Q: How does a binder grip a site where exposed loop backbone and acidic side chains lie beside a few greasy ones? Polar groups give up water when covered, so they need new partners, while the nonpolar ones need a close fit. The target is a glutaredoxin domain-containing protein from Bacillaceae.

Target sequence: MNILYMMDGCTRCHKAKKYLEAKGTPFTEINILEEPHTASTLMELIGEVYTPVFVTDKKILKGDEILEYEKEAT

Starting minibinder, 93 residues: SVSLEELILAFEGALKQLEEEKAALDPGDKEAARSIKTAIQKNMRMLEMAIKKAAKENASRKTRRKIRRLARRFIVLGGPEMKKKALAAFAAN

The two are predicted to dock like this:
Amino acid sequence: MNILYMMDGCTRCHKAKKYLEAKGTPFTEINILEEPHTASTLMELIGEVYTPVFVTDKKILKGDEILEYEKEAT
Amino acid sequence: SVSLEELILAFEGALKQLEEEKAALDPGDKEAARSIKTAIQKNMRMLEMAIKKAAKENASRKTRRKIRRLARRFIVLGGPEMKKKALAAFAAN
């Protein structure tokens, strides 16, 4: 459903996670170092291996774009 | 089962990320510093496994060179203490 791609030592990832949690946005975290096949997924989605990336059914948000995300009304 | 190519992509992304994080590190932010150090150590352990995997799979010279180059880059990023520990670990392989 909603996926936050992250990796260890990523300050931007921690910031995005806290923002989404504060907004009550549900998501699953994937650590790309622990699931390296997702590096290929990121290449397909945004053309580079970069974190954080937040993927919903309708949007792909990269980096600070995530901090502007508003969860959709029910 | 993860391919060596996917591992290399992940390591390249992690290296770039951690280089940026270390360069931007606030000297007073001890938690960030510890997180970066831990992440470098994790990558080095995973690189050791990738070296063994490459040998087991008879990976091309080009692929093995990429993995060794990544290992050297992480050792440099980790600093002198990390270099001593890493050289002992990688020299065995």

A: The starting binder uses two helices. Helix 1 runs from target P36, H37 and S40 to the loop spanning target M7 to T11, while helix 2 faces target D8, L33 and E34. All the structures and binding effects discussed here are computed, not measured. Each variant is compared with the current lead, initially the starting design.

Q: What does A39G do to binding?

A: It is predicted to enhance binding. Binder A39, in helix 2, rests against target D8, whereas glycine only grazes D8 and G9. Removing the methyl group may let the helix settle more comfortably against this loop. Elsewhere, binder E6 gains contact with target P36 and loses its hydrogen bond to S40. A39G is carried forward.

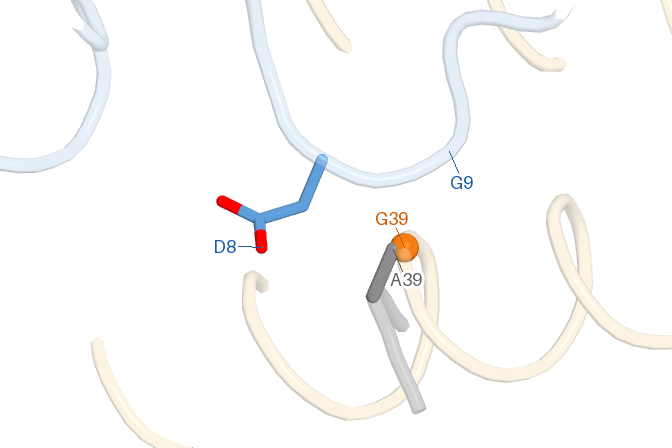
Binder A39G beside target D8 and G9, with the old side chain in gray, the new in orange and target residues in blue. Dashes in these pictures mark polar contacts in a single prediction; only those that persist from model to model count as bonds in the text.

Q: Is binding worse or better with A32M?

A: Far better, by prediction. Binder A32, in helix 2, hardly reaches target T11, but methionine lies along G9, C10 and T11. Its long, flexible side chain probably covers surface that alanine leaves open. Binder E6 also recovers its hydrogen bond to target S40, and binder Q17 meets target Y50. The current lead becomes A32M+A39G.

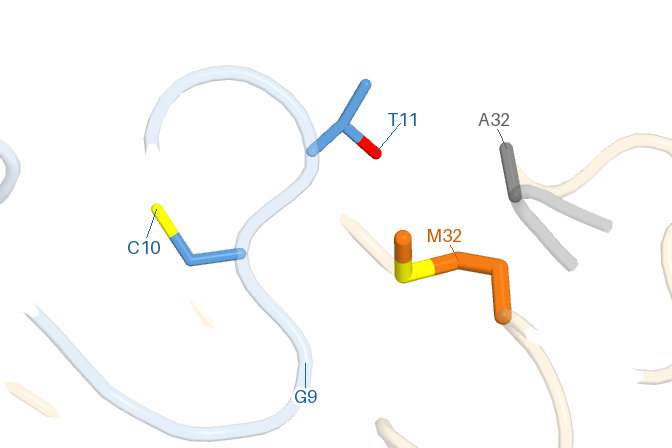
Binder A32M with target G9, C10 and T11.

Q: Is T38N something I'd regret ordering?

A: Probably; predicted binding gets much worse. Binder T38, in helix 2, sits against target D8, while asparagine finds no lasting contact with the target. Binder A10 also parts from target P36, and binder Q17 from target M7. Threonine's branched shape may supply a fit that polarity alone cannot.

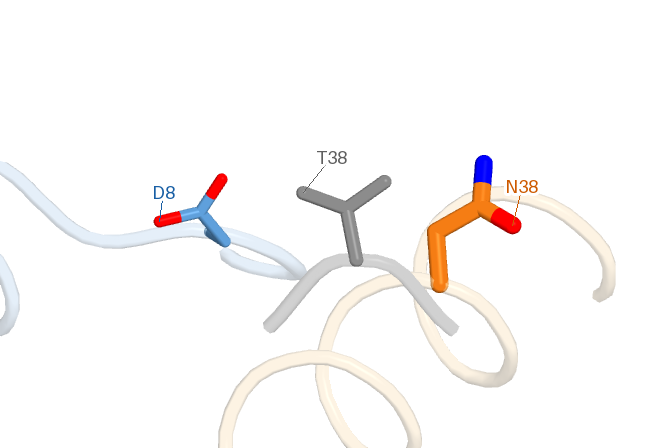
Binder T38N with target D8.

Q: True or false: I36T strengthens binding.

A: False; modelled binding is far weaker. Binder I36, in helix 2, presses on target G9, but the smaller threonine only skims G9 and T11. Binder E21 and M32 lose touch with target G9 too. Glycine leaves its backbone accessible, and a bulky nonpolar side chain seems well suited to covering it.

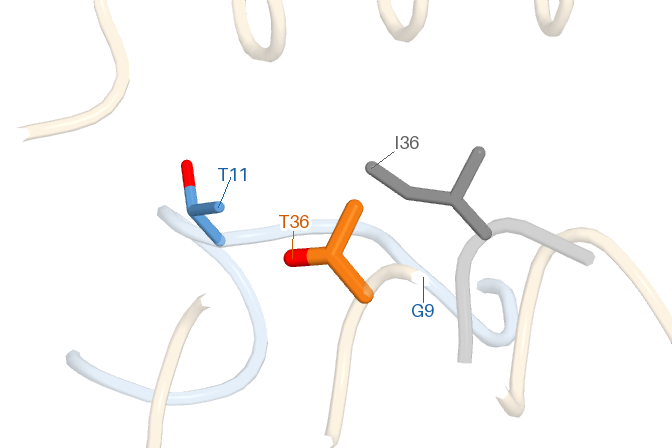
Binder I36T with target G9 and T11.

Q: Is the G39K variant an upgrade or a downgrade?

A: A large predicted downgrade. In the current lead, binder G39 lightly brushes target D8 and L33. With lysine, the binder cannot be placed reliably, so there are no new contacts to interpret. A positive charge near target D8 might look attractive, but there is plausibly too little room for the side chain.

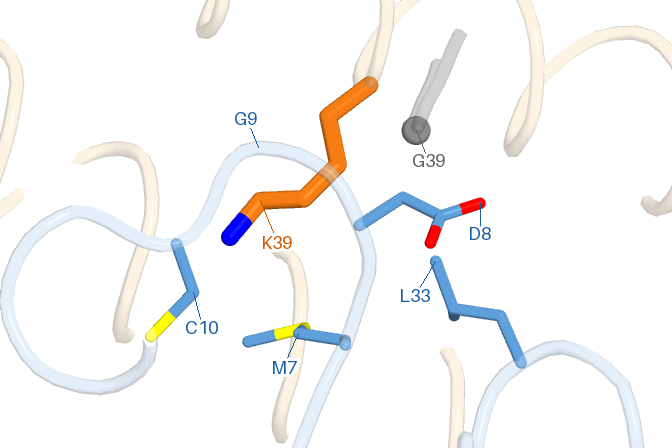
Binder G39K with target M7, D8, G9, C10 and L33.

Q: How does the E21N variant bind compared with the current lead?

A: It is expected to bind about as well. Binder E21, in helix 1, contacts target G9, C10 and T11, hydrogen-bonding to both the backbone and side chain of T11. Asparagine keeps those bonds and adds one to the target G9 backbone, though binder Q17 loses its bond to the target T51 backbone. Hydrogen bonding seems to matter more here than charge. The current lead keeps E21.

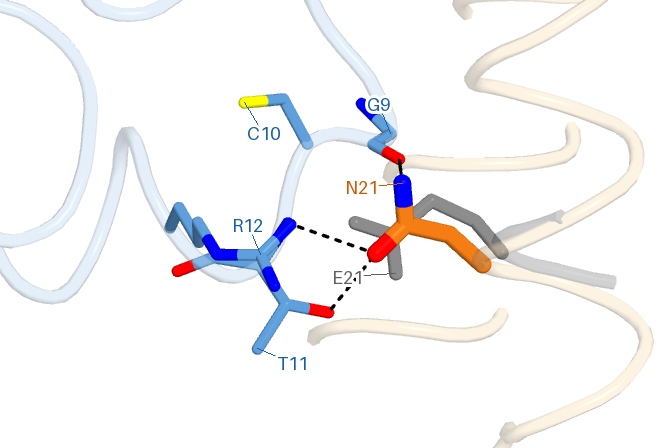
Binder E21N with target G9, C10, T11 and R12.

Q: Explain what V2I does to binding.

A: It impairs predicted binding. Binder V2, in the loop before helix 1, touches target P36 and H37, and so does isoleucine, so the local contacts don't explain the result. The cost may be indirect, since binder E6 loses contact with target H37 and binder N43 with target L33.

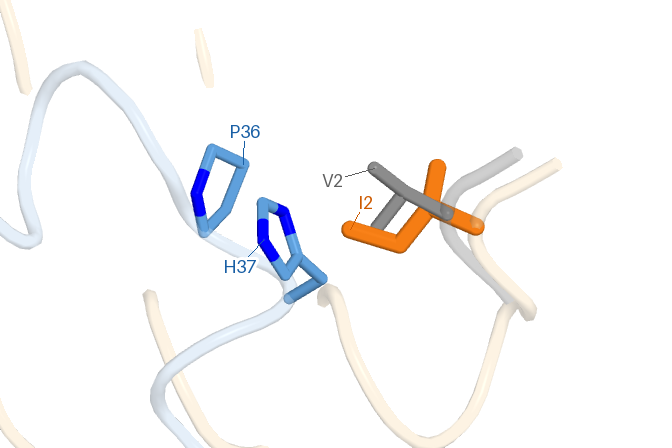
Binder V2I with target P36 and H37.

Q: Does binding get worse or better with E6S?

A: Far worse, in the prediction. Binder E6, in helix 1, lies against target H37 and S40 and hydrogen-bonds to S40. Serine gives up all of this and touches only target P36, probably because it is too short to span the same surface. Binder Q17 and L18 also come away from target M7.

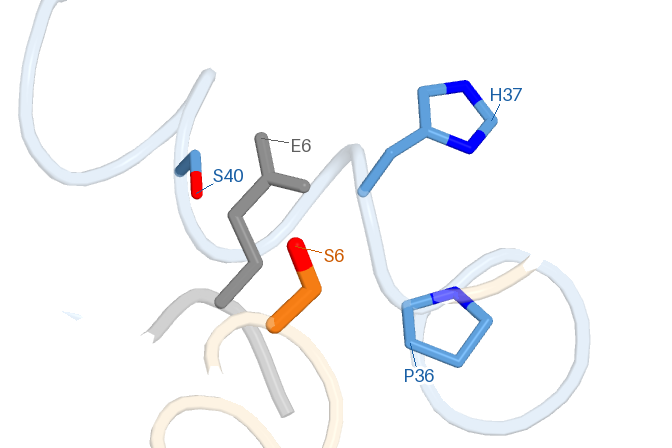
Binder E6S with target P36, H37 and S40.

Q: Would I regret ordering I36Q, binding-wise?

A: Probably; computed binding falls sharply. Like isoleucine, glutamine contacts target G9, and it adds contact with T11 and a hydrogen bond to the G9 backbone. However, binder E21 loses target G9 and binder Q17 loses target Y50. Taken with I36T, this suggests that the position needs nonpolar bulk, and that a new hydrogen bond need not repay the cost of burying a polar group.

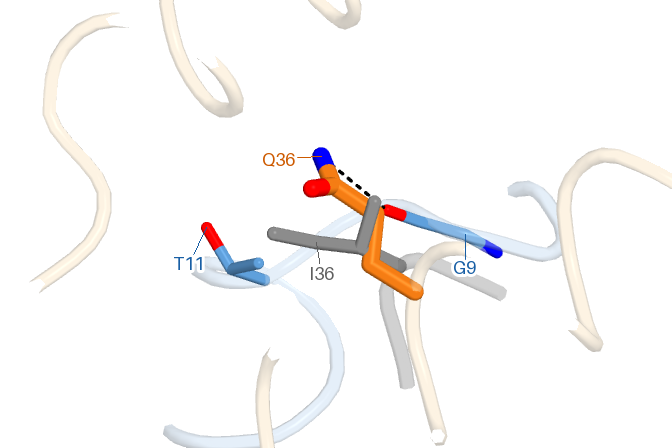
Binder I36Q with target G9 and T11, the old binder superimposed on the new pose.

Q: True or false: K42N makes binding stronger.

A: False; it is predicted to become much weaker. Binder K42, in helix 2, contacts target L33 and forms salt bridges with D8 and E34. Asparagine touches and hydrogen-bonds to target D8 alone. The likely problem is that a short, neutral side chain cannot link the two acidic residues.

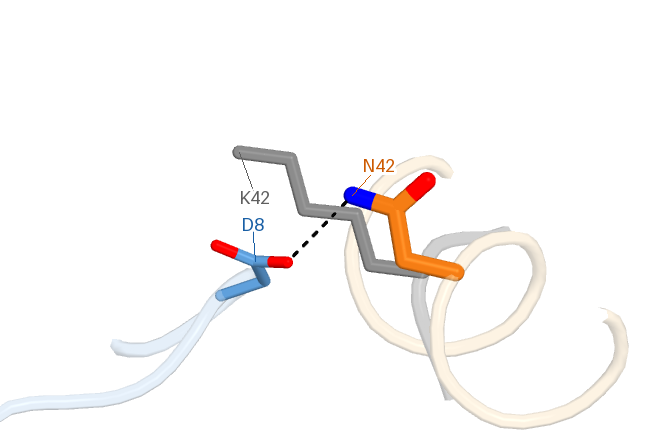
Binder K42N with target D8, the old binder overlaid on the new pose.

Q: Is E6T an upgrade or a downgrade for binding?

A: A downgrade, as modelled. Threonine retains glutamate's contact with target H37 and its hydrogen bond to S40, but no longer nestles against S40. Binder A10 loses target P36, and binder N43 and M46 lose target L33. Making that bond with a shorter side chain may shift the binder at the expense of other contacts.

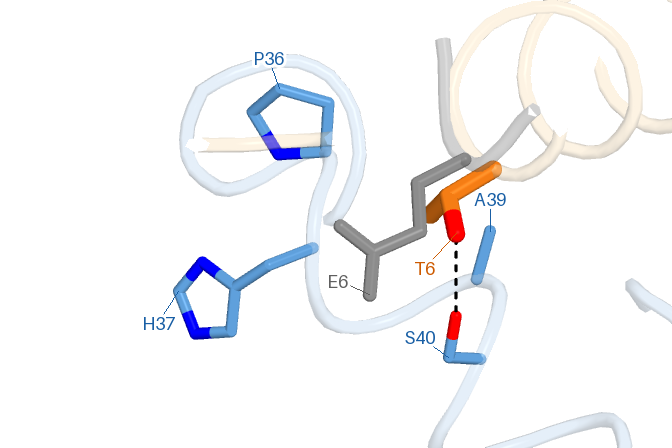
Binder E6T with target P36, H37, A39 and S40.

Q: Describe how the S35D variant binds relative to the current lead.

A: Its predicted binding is about the same. Binder S35, in helix 2, hydrogen-bonds to the target G9 backbone, partly through its own backbone. Aspartate preserves this, adds contact with target D8 and G9, and hydrogen-bonds to target H14. It also brings a negative charge close to target D8, which may cancel the gains. S35 stays.

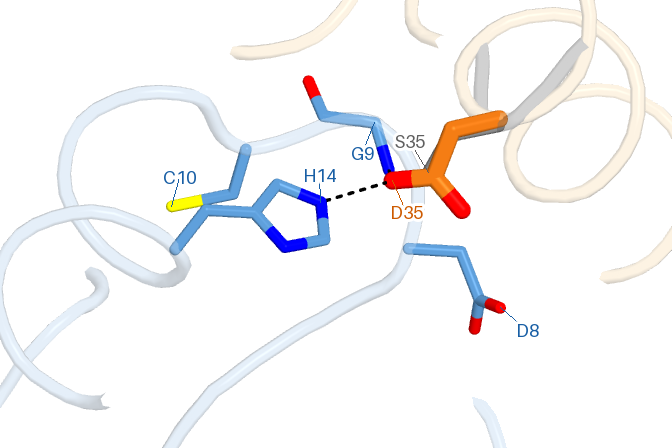
Binder S35D with target D8, G9, C10 and H14.

Q: What effect does E21L have on binding?

A: It is expected to impair binding severely. Leucine touches only target C10, giving up glutamate's contacts with G9 and T11, hydrogen bonds included. A nonpolar side chain presumably leaves the polar groups of target T11 without a partner. Farther away, binder E6 loses its bond to target S40.

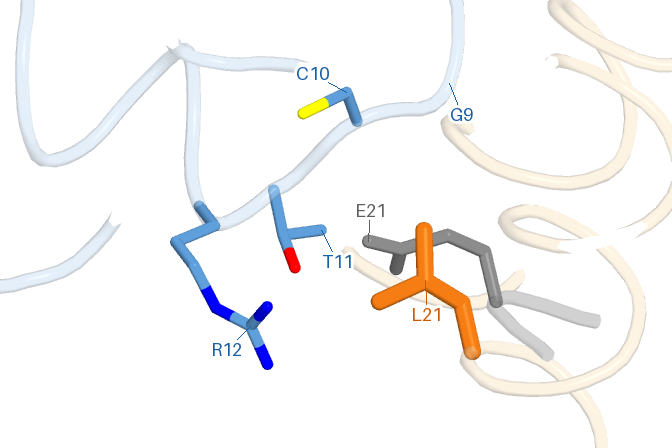
Binder E21L with target G9, C10, T11 and R12.

Q: Is binding worse or better with G39M?

A: Much worse, according to the prediction. Methionine contacts target M7, D8 and L33, where glycine makes hardly any contact. But binder S35 loses its backbone-to-backbone hydrogen bond with target G9, binder E21 loses contact with that same glycine, and binder L18 leaves target M7. Bulk here probably props the helix away from the loop, which also fits the alanine and lysine results.

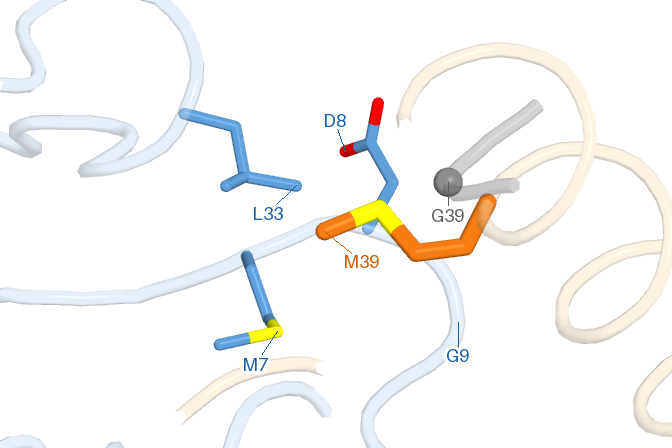
Binder G39M with target M7, D8, G9 and L33.

Q: Is E6Q a substitution I'd regret ordering?

A: Not really; predicted binding is essentially unchanged. Glutamine keeps the contact with target H37 and the hydrogen bond to S40, though it sits less snugly on S40, and nothing changes elsewhere. Set beside serine and threonine, it suggests that reach and hydrogen bonding count for more than charge. The current lead retains E6.

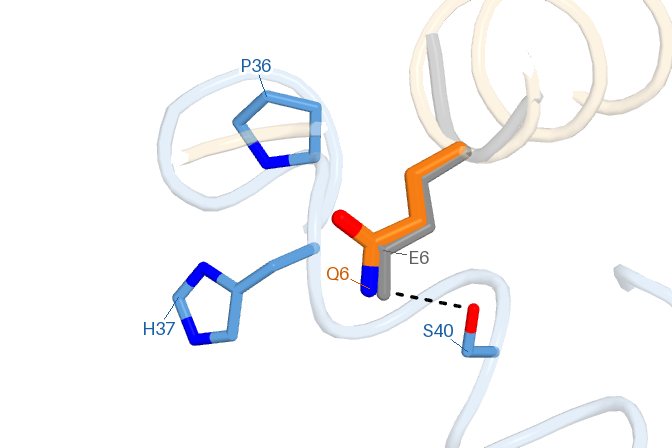
Binder E6Q with target P36, H37 and S40.

Q: True or false: E21D strengthens binding.

A: False; computed binding is far weaker. Aspartate forms a salt bridge with target R12 but abandons glutamate's contacts with G9, C10 and T11. Binder M32 also loses target G9. Length alone is an unlikely explanation, since asparagine is just as short and is tolerated. What aspartate shares with leucine is the loss of the hydrogen bonds to target T11.

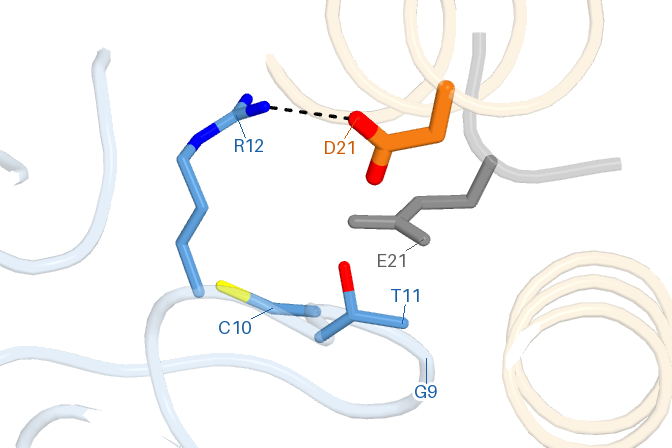
Binder E21D with target G9, C10, T11 and R12.

Q: Which variant ranks highest overall?

A: A32M+A39G, which is predicted to bind far better than the starting design and has a confidently modelled interface.

Its sequence: SVSLEELILAFEGALKQLEEEKAALDPGDKEMARSIKTGIQKNMRMLEMAIKKAAKENASRKTRRKIRRLARRFIVLGGPEMKKKALAAFAAN

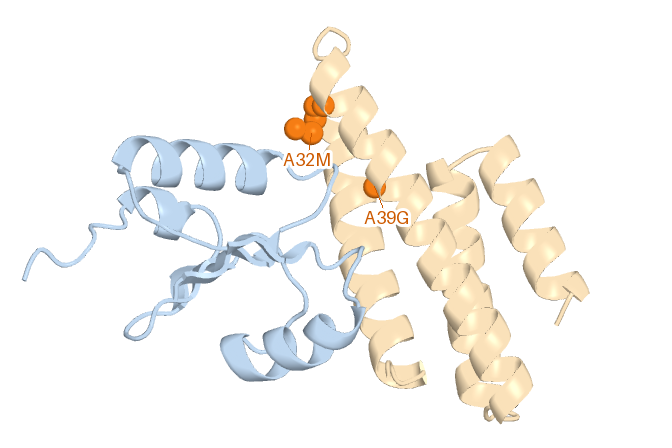
The whole final complex, with the target in pale blue, the binder in pale orange and the substitutions A32M+A39G as orange spheres.

Q: So what does this target want from a binder?

A: The predictions favor a close fit around the target loop from D8 to T11. On binder helix 2, that means glycine at 39, a long nonpolar side chain at 32, isoleucine at 36 and threonine at 38. Serine or aspartate at 35 can hydrogen-bond to target G9, and lysine at 42 pairs with target D8 and E34.

On binder helix 1, they favor hydrogen-bonding side chains, charged or not: glutamate or asparagine at 21 for target T11, and glutamate or glutamine at 6 for target S40. In the preceding loop, valine is preferred to isoleucine at 2.

They argue against bulk at binder position 39, polar replacements at 36, asparagine at 38 or 42, short side chains at 6, and substitutions at 21 that let go of target T11, even in exchange for a salt bridge.